Scientist: The target is tRNA 2-thiouridine synthesizing protein D from Glaciecola: MNKFLIFVTRSPFDSLNGLTALSFCEAAIELGHEIEQVFFYQQGVQQANVDIQPATGEKNLLAQWLAFSEQTKTPLNVCVTASIKRGVLSEPDATAMRLHCNVHCAFNPVGMADYFSALNTSSSCDPDALICMQF

The starting nanobody, numbered sequentially, is: QVQLQESGGGLVQAGGSLRLSCAASGSSIRAYSMGWYRQAPGKQRELVAVIGYRHIDYADSVKGRFTISRDNAKNTVYLQMDSLRPEDTAVYYCNAKRITNAEESYWGQGTQVTVSS

Predicted complex (target, then binder):
């Protein structure tokens, strides 16, 4: 059994890479591995944006992340700084900027300082260490 | 894609116990959030218990009396029902919801549980 930390860095506008991350998570769980959390940063923060609408016939990546979170209780964390830079706003930030919140409530906004601290404790090659996978 | 078959229902006196089983085939139950639902005559189907990847939840009406469990090696989910009451009388259904698509859901045919006073 391995524990995975999933980094999602690519935009949903080209949709295929987000589905690859979801497919990895499902396969890992089916094989008996753990998904510790999914962290969205860089362009990946756009996957939490409720205002992005898939074209008719395209898979709804946001809906699939929501199902995954609900069915597995896996945390979905989104980088606050990367989000603000890209117009992806949590309720406090949207209120402060007099804009509309467009981050789905299933995603937890997190600061990079706290996240980098967690990464440093889990980045070793220890067999029991958290394995980082980037998409 | 997954097929579900319930067993273990029957007639029991109030205060008694039953153990329901839900045997799954066609896919591993690891890929699903597994649950037990029940439907009494004239009522809507209601959630009884769910066992997922890292969570177990119960309806308030059964907490402390019912225990859901899973055996991944046998691809089977169980519902241990203790301290049964007449209001627990219903058809009990096993359900599987895919962890990446909640609309992909599968049901068993149900097993009758009757609790006499």

Colleague: All structures and binding effects here are computational predictions, not laboratory measurements.

Scientist: Tell me plainly whether methionine, alanine and tryptophan in place of the nanobody's Tyr53, Arg54 and His55 help or harm.

Colleague: They harm predicted binding greatly. In CDR2, Tyr53 and Arg54 originally hydrogen-bond to the target's Ile35 backbone, while His55 rests against its Lys73. Methionine and alanine side chains cannot donate those bonds, which may explain why no reliable pose emerges.

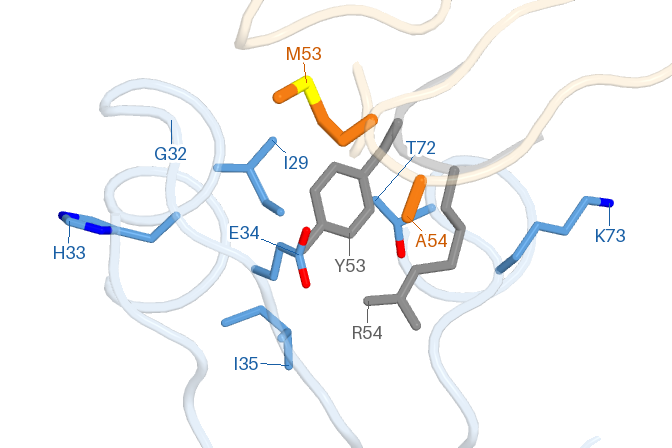
Methionine and alanine in place of Tyr53 and Arg54, with old side chains gray, new ones orange and target residues, including Ile35, blue. Throughout, dashed lines are the polar contacts of just the one model drawn; some don't hold up in repeat predictions, and the text doesn't count them.

Scientist: Should methionine, glutamine and histidine in place of Tyr53, Arg54 and Thr100 bind worse than the start?

Colleague: Yes, far worse, the prediction says, with no dependable placement. Tyr53's ring had lain against target Ile29, Glu34 and Thr72, and Thr100 in CDR3 had hydrogen-bonded to target Glu26. Both loops may lose their fit.

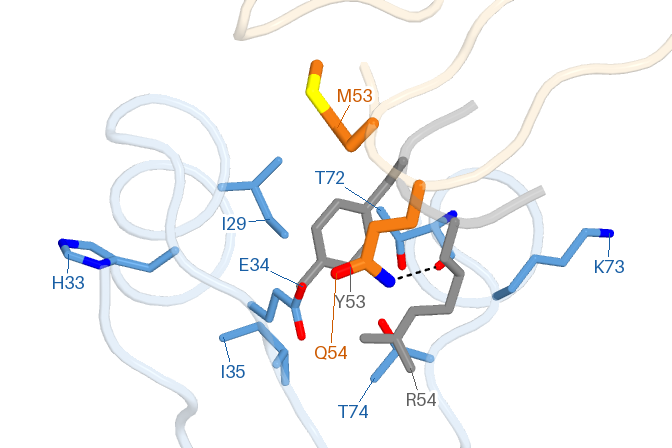
Methionine and glutamine in place of Tyr53 and Arg54, near target Glu34 and Thr72.

Scientist: Would tyrosine, alanine and proline in place of Arg30, Gly52 and Arg98 hurt the grip?

Colleague: Yes, the modelled grip weakens sharply, and the pose is uncertain. Arg30 had touched target Glu30 and Gly32, while Gly52 had little contact. Proline cannot keep Arg98's salt bridge to target Glu26 and may distort CDR3.

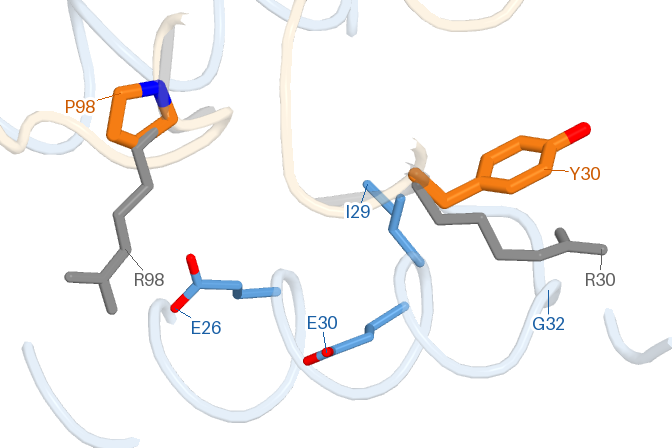
Tyrosine and proline in place of Arg30 and Arg98, overlaid on the earlier pose near target Glu26 and Glu30.

Scientist: Do arginine, glycine and phenylalanine in place of Gly52, Arg98 and Asn101 help or harm?

Colleague: They do severe harm to computed binding, leaving no trustworthy pose. Arg98's charge is gone again. Gly52 and Asn101 only grazed target Gln71 and Ala67, respectively, but that need not mean there is room for large replacements.

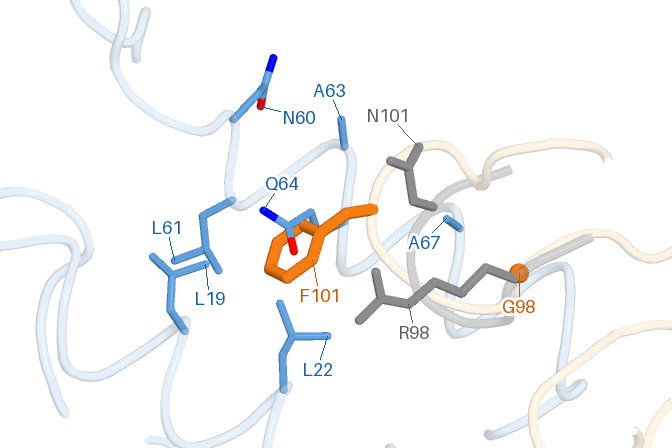
Phenylalanine and glycine in place of Asn101 and Arg98, overlaid on the earlier pose near target Leu22 and Ala67.

Scientist: Should threonine, isoleucine and leucine in place of Arg30, Ala31 and Ile99 bind worse than the start?

Colleague: No, predicted binding improves, making this the best design so far. In CDR1, Thr30 makes little contact, but Ile31 reaches target Glu26 as well as Glu30, plausibly covering their nonpolar stems. Leu99 keeps target Ile29, Gln71 and Thr72 but stops packing against Glu26 and Phe68, while the nanobody's Arg98 gains packing against that glutamate. No single mutation can take the credit.

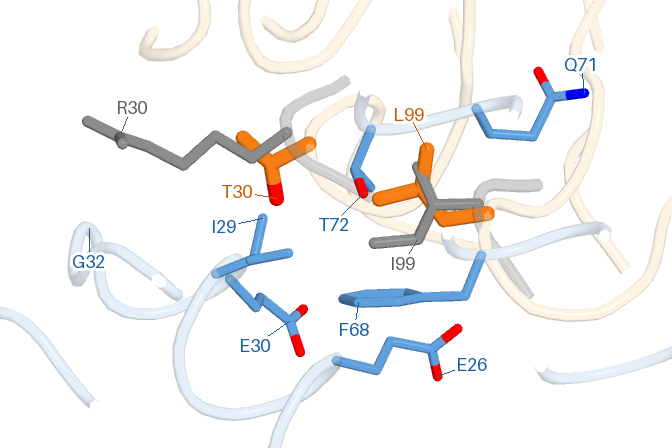
Leucine and threonine in place of Ile99 and Arg30, near target Ile29 and Gln71.

Scientist: Building on that, would glutamate, alanine and methionine in place of Thr30, Arg54 and Leu99 hurt?

Colleague: Yes, expected binding falls steeply, with no clear pose. Alanine forfeits Arg54's hydrogen bonds, and the new glutamate may be repelled by target Glu30. Flexible methionine might also fit target Ile29 less snugly than leucine.

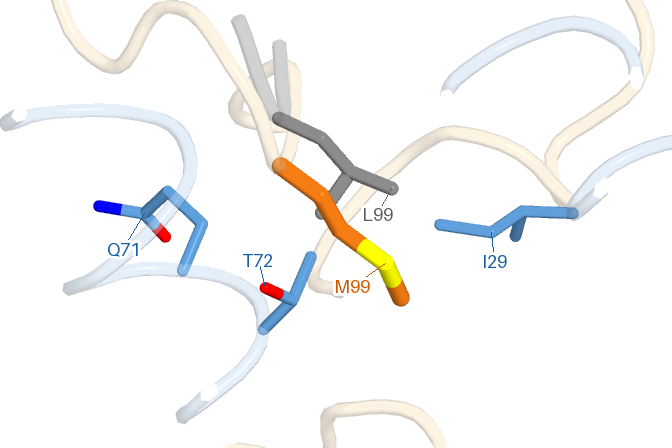
Methionine in place of Leu99, overlaid on the earlier pose near target Ile29, Gln71 and Thr72.

Scientist: Do phenylalanine, glutamate and glycine in place of Tyr53, Arg54 and Thr100 help or harm?

Colleague: They harm predicted binding. The nanobody moves elsewhere, with Phe53 and Glu54 against target Val80 and Gly100's backbone bonded to target Glu91. All three mutations remove side-chain hydrogen-bond donors, which probably helped hold the original site.

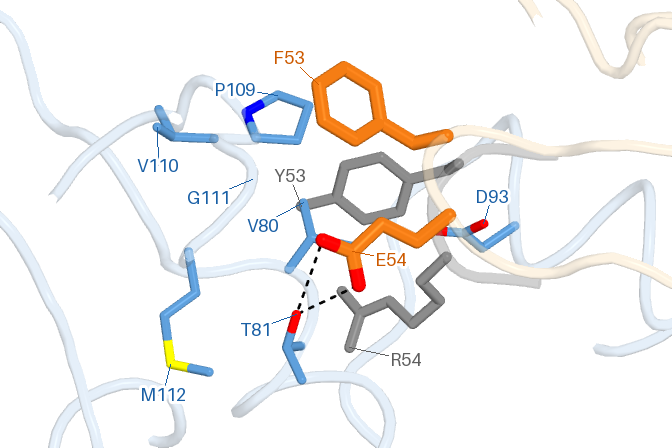
Phenylalanine and glutamate in place of Tyr53 and Arg54, near target Val80 and Asp93, with the old binder overlaid on the new pose.

Scientist: Should arginine, leucine and proline in place of Thr30, Ile31 and Ala102 bind worse than the best design so far?

Colleague: Yes, much worse in the prediction. Arg30 touches target Glu30, Leu31 keeps both target glutamates, and Pro102 meets target Ala67. The nanobody's Ser28, Lys97 and Arg98 lose packing, but the contacts hardly explain so large a drop.

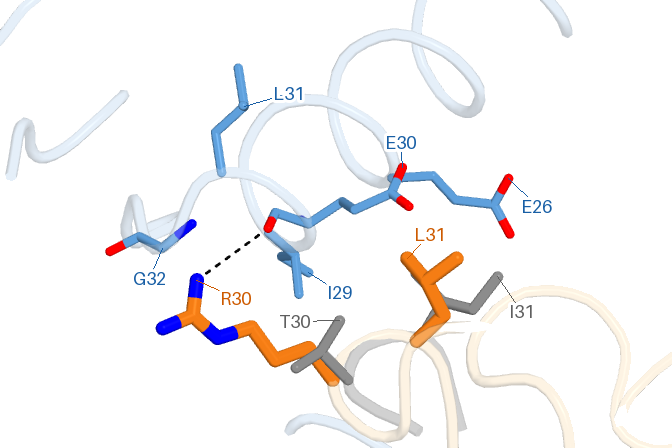
Leucine and arginine in place of Ile31 and Thr30, near target Glu26 and Glu30.

Scientist: Would valine, glycine and leucine in place of Ile31, Ser33 and Ala102 loosen the grip?

Colleague: Yes, the computed grip is far weaker. Val31 retains isoleucine's partners, and Leu102 reaches target Ala67 and Gln71. Glycine gives up Ser33's hydrogen bond and packing with that glutamine, perhaps leaving a gap.

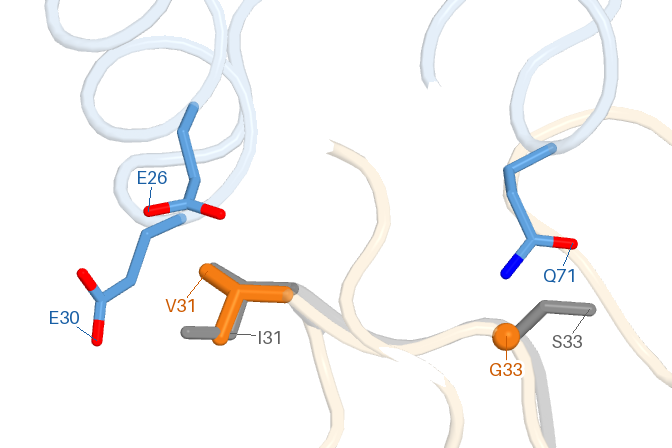
Valine and glycine in place of Ile31 and Ser33, near target Glu26, Glu30 and Gln71.

Scientist: Do tryptophans in place of Tyr53 and Arg54, with phenylalanine in place of Ala102, help or harm?

Colleague: They harm modelled binding badly, and no convincing pose remains. Two bulky rings may not fit where tyrosine and arginine reached the target's Ile35 backbone. Ala102 only brushed target Ala67, so phenylalanine's part is unclear.

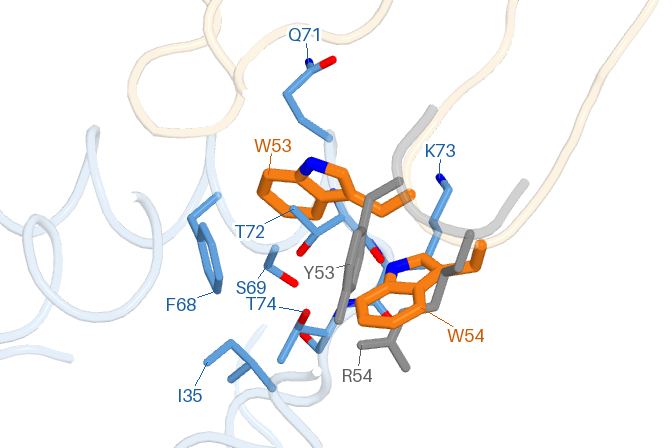
Tryptophans in place of Tyr53 and Arg54, overlaid on the earlier pose near target Ile35 and Thr72.

Scientist: Should proline, leucine and serine in place of Ser33, Tyr53 and Arg54 bind worse than the best design so far?

Colleague: Yes, predicted binding is far poorer, and the placement unresolved. Proline lacks the hydroxyl for target Gln71, leucine lacks one for target Ile35, and serine is probably too short to replace arginine's bonds.

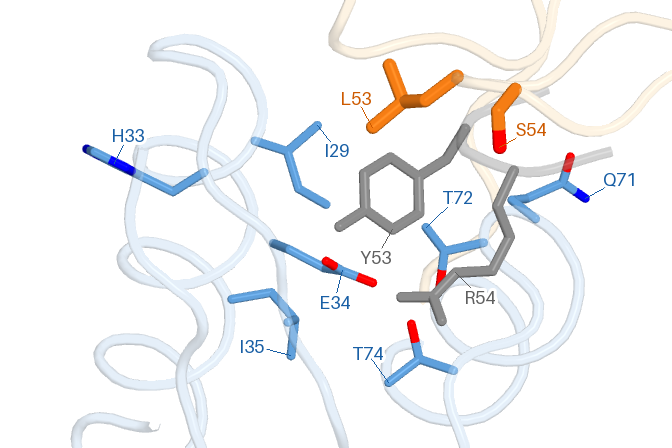
Leucine and serine in place of Tyr53 and Arg54, overlaid on the earlier pose near target Ile35 and Thr72.

Scientist: Would serine, isoleucine and lysine in place of Thr30, Tyr53 and Arg54 hurt?

Colleague: Yes, binding is expected to weaken greatly. Ser30 stays peripheral. Ile53 still meets target Ile29 and Thr72 but loses the hydrogen bond, and Lys54 scarcely reaches the target. Hydrophobic contact and positive charge alone seem insufficient here.

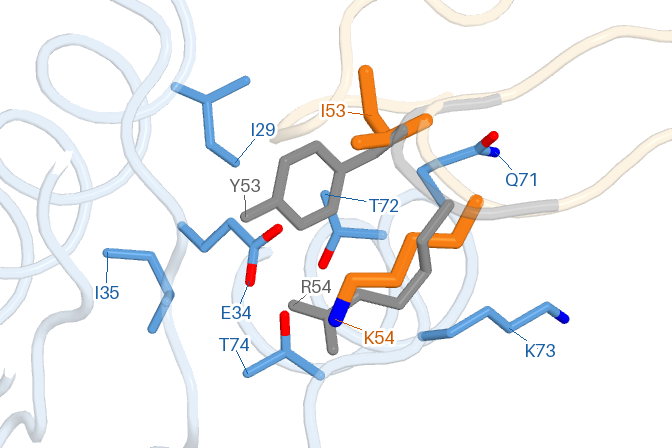
Isoleucine and lysine in place of Tyr53 and Arg54, near target Ile29, Ile35 and Thr72.

Scientist: Does leucine in place of Ser33, with serines in place of Thr100 and Asn101, help or harm?

Colleague: It helps predicted binding, so this becomes the best design so far. Leu33 lies against target Gln71 without serine's hydrogen bond. Ser100 keeps threonine's contacts with target Leu22 and Glu26 and adds a backbone bond to the latter. The backbones of Ser101 and Arg98 now bond to target Gln71, though Arg54 loses some packing. Smaller side chains may let CDR3 settle closer, but this step isolates none of the mutations.

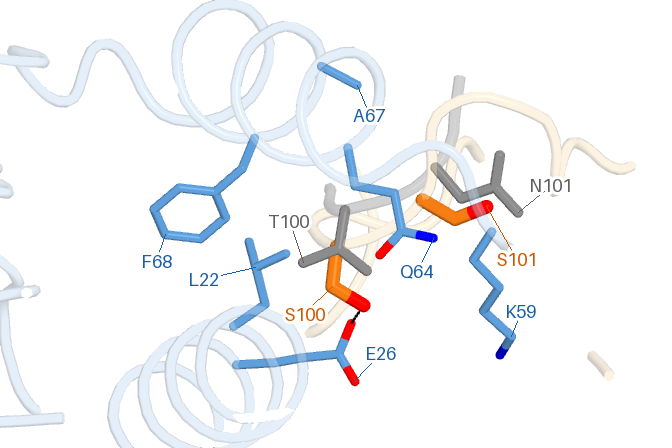
Serines in place of Thr100 and Asn101, near target Leu22, Glu26 and Ala67.

Scientist: Should lysines in place of Arg54, Arg98 and Ser100 bind worse than that design?

Colleague: Yes, far worse by prediction, with no credible pose. Arg54 had a salt bridge to target Glu34 and hydrogen bonds to the target's Thr74 and its Ile35, Thr72 and Lys73 backbones. Lysine probably cannot reproduce that network from arginine's broad, flat tip. The other lysines may disturb the fit around target Glu26.

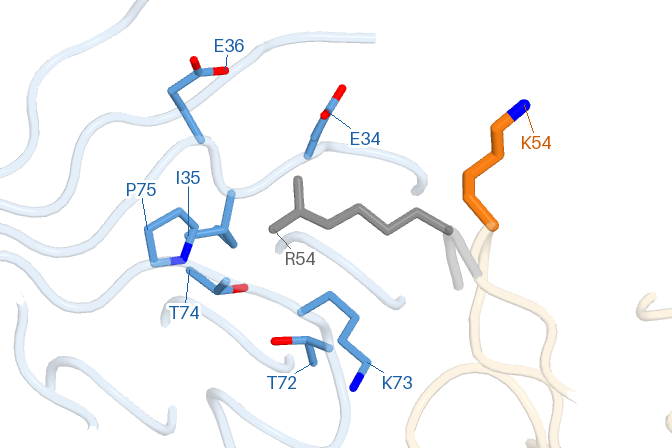
Lysine in place of Arg54, overlaid on the earlier pose near target Glu34, Ile35 and Thr74.

Scientist: Would serine, tryptophan and glutamine in place of Thr30, Leu99 and Ser100 hurt the grip?

Colleague: Yes, computed binding drops heavily, and the pose is unreliable. Thr30 had little contact to lose. Leu99 sat against target Ile29, Gln71 and Thr72, and Ser100 against target Leu22 and Glu26, so larger side chains may crowd these helices.

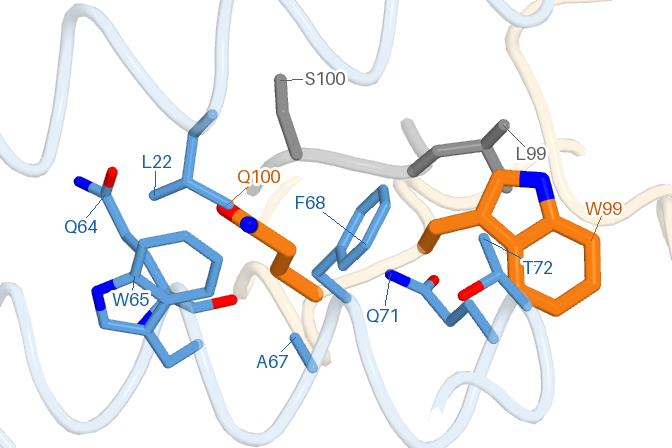
Tryptophan and glutamine in place of Leu99 and Ser100, overlaid on the earlier pose near target Leu22, Phe68 and Gln71.

Scientist: Which design is best overall?

Colleague: The one carrying Thr30, Ile31, Leu33, Leu99, Ser100 and Ser101. It has a confidently modelled interface and is predicted to bind far better than the start: QVQLQESGGGLVQAGGSLRLSCAASGSSITIYLMGWYRQAPGKQRELVAVIGYRHIDYADSVKGRFTISRDNAKNTVYLQMDSLRPEDTAVYYCNAKRLSSAEESYWGQGTQVTVSS

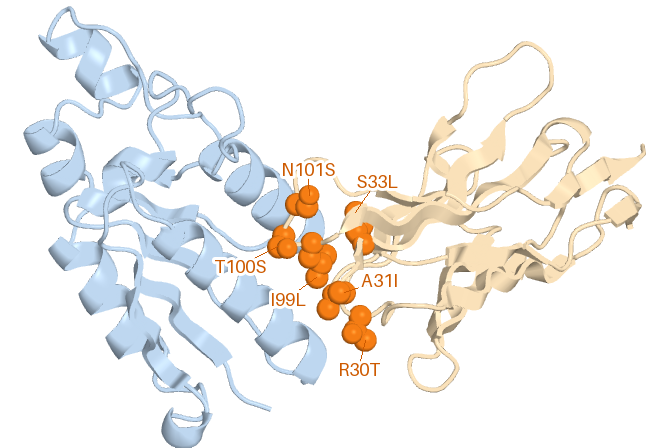
The final complex, with the target pale blue, the nanobody pale orange and mutated side chains as orange spheres.

Scientist: What does this target want from a binder?

Colleague: The predictions favor Tyr53 and Arg54 donating hydrogen bonds to the target's backbone around Ile35, and Arg98 pairing with target Glu26. Against the target's helices, they favor aliphatic side chains at nanobody positions 31, 33 and 99, with small serines at 100 and 101 whose backbones reach target Glu26 and Gln71.

Because mutations came in groups, these individual preferences are inferences. Still, every step replacing Tyr53, Arg54 or Arg98 fares worse, even with lysine for arginine. The predictions also argue against enlarging Gly52, putting glycine at 33, or adding bulk at 99 and 100.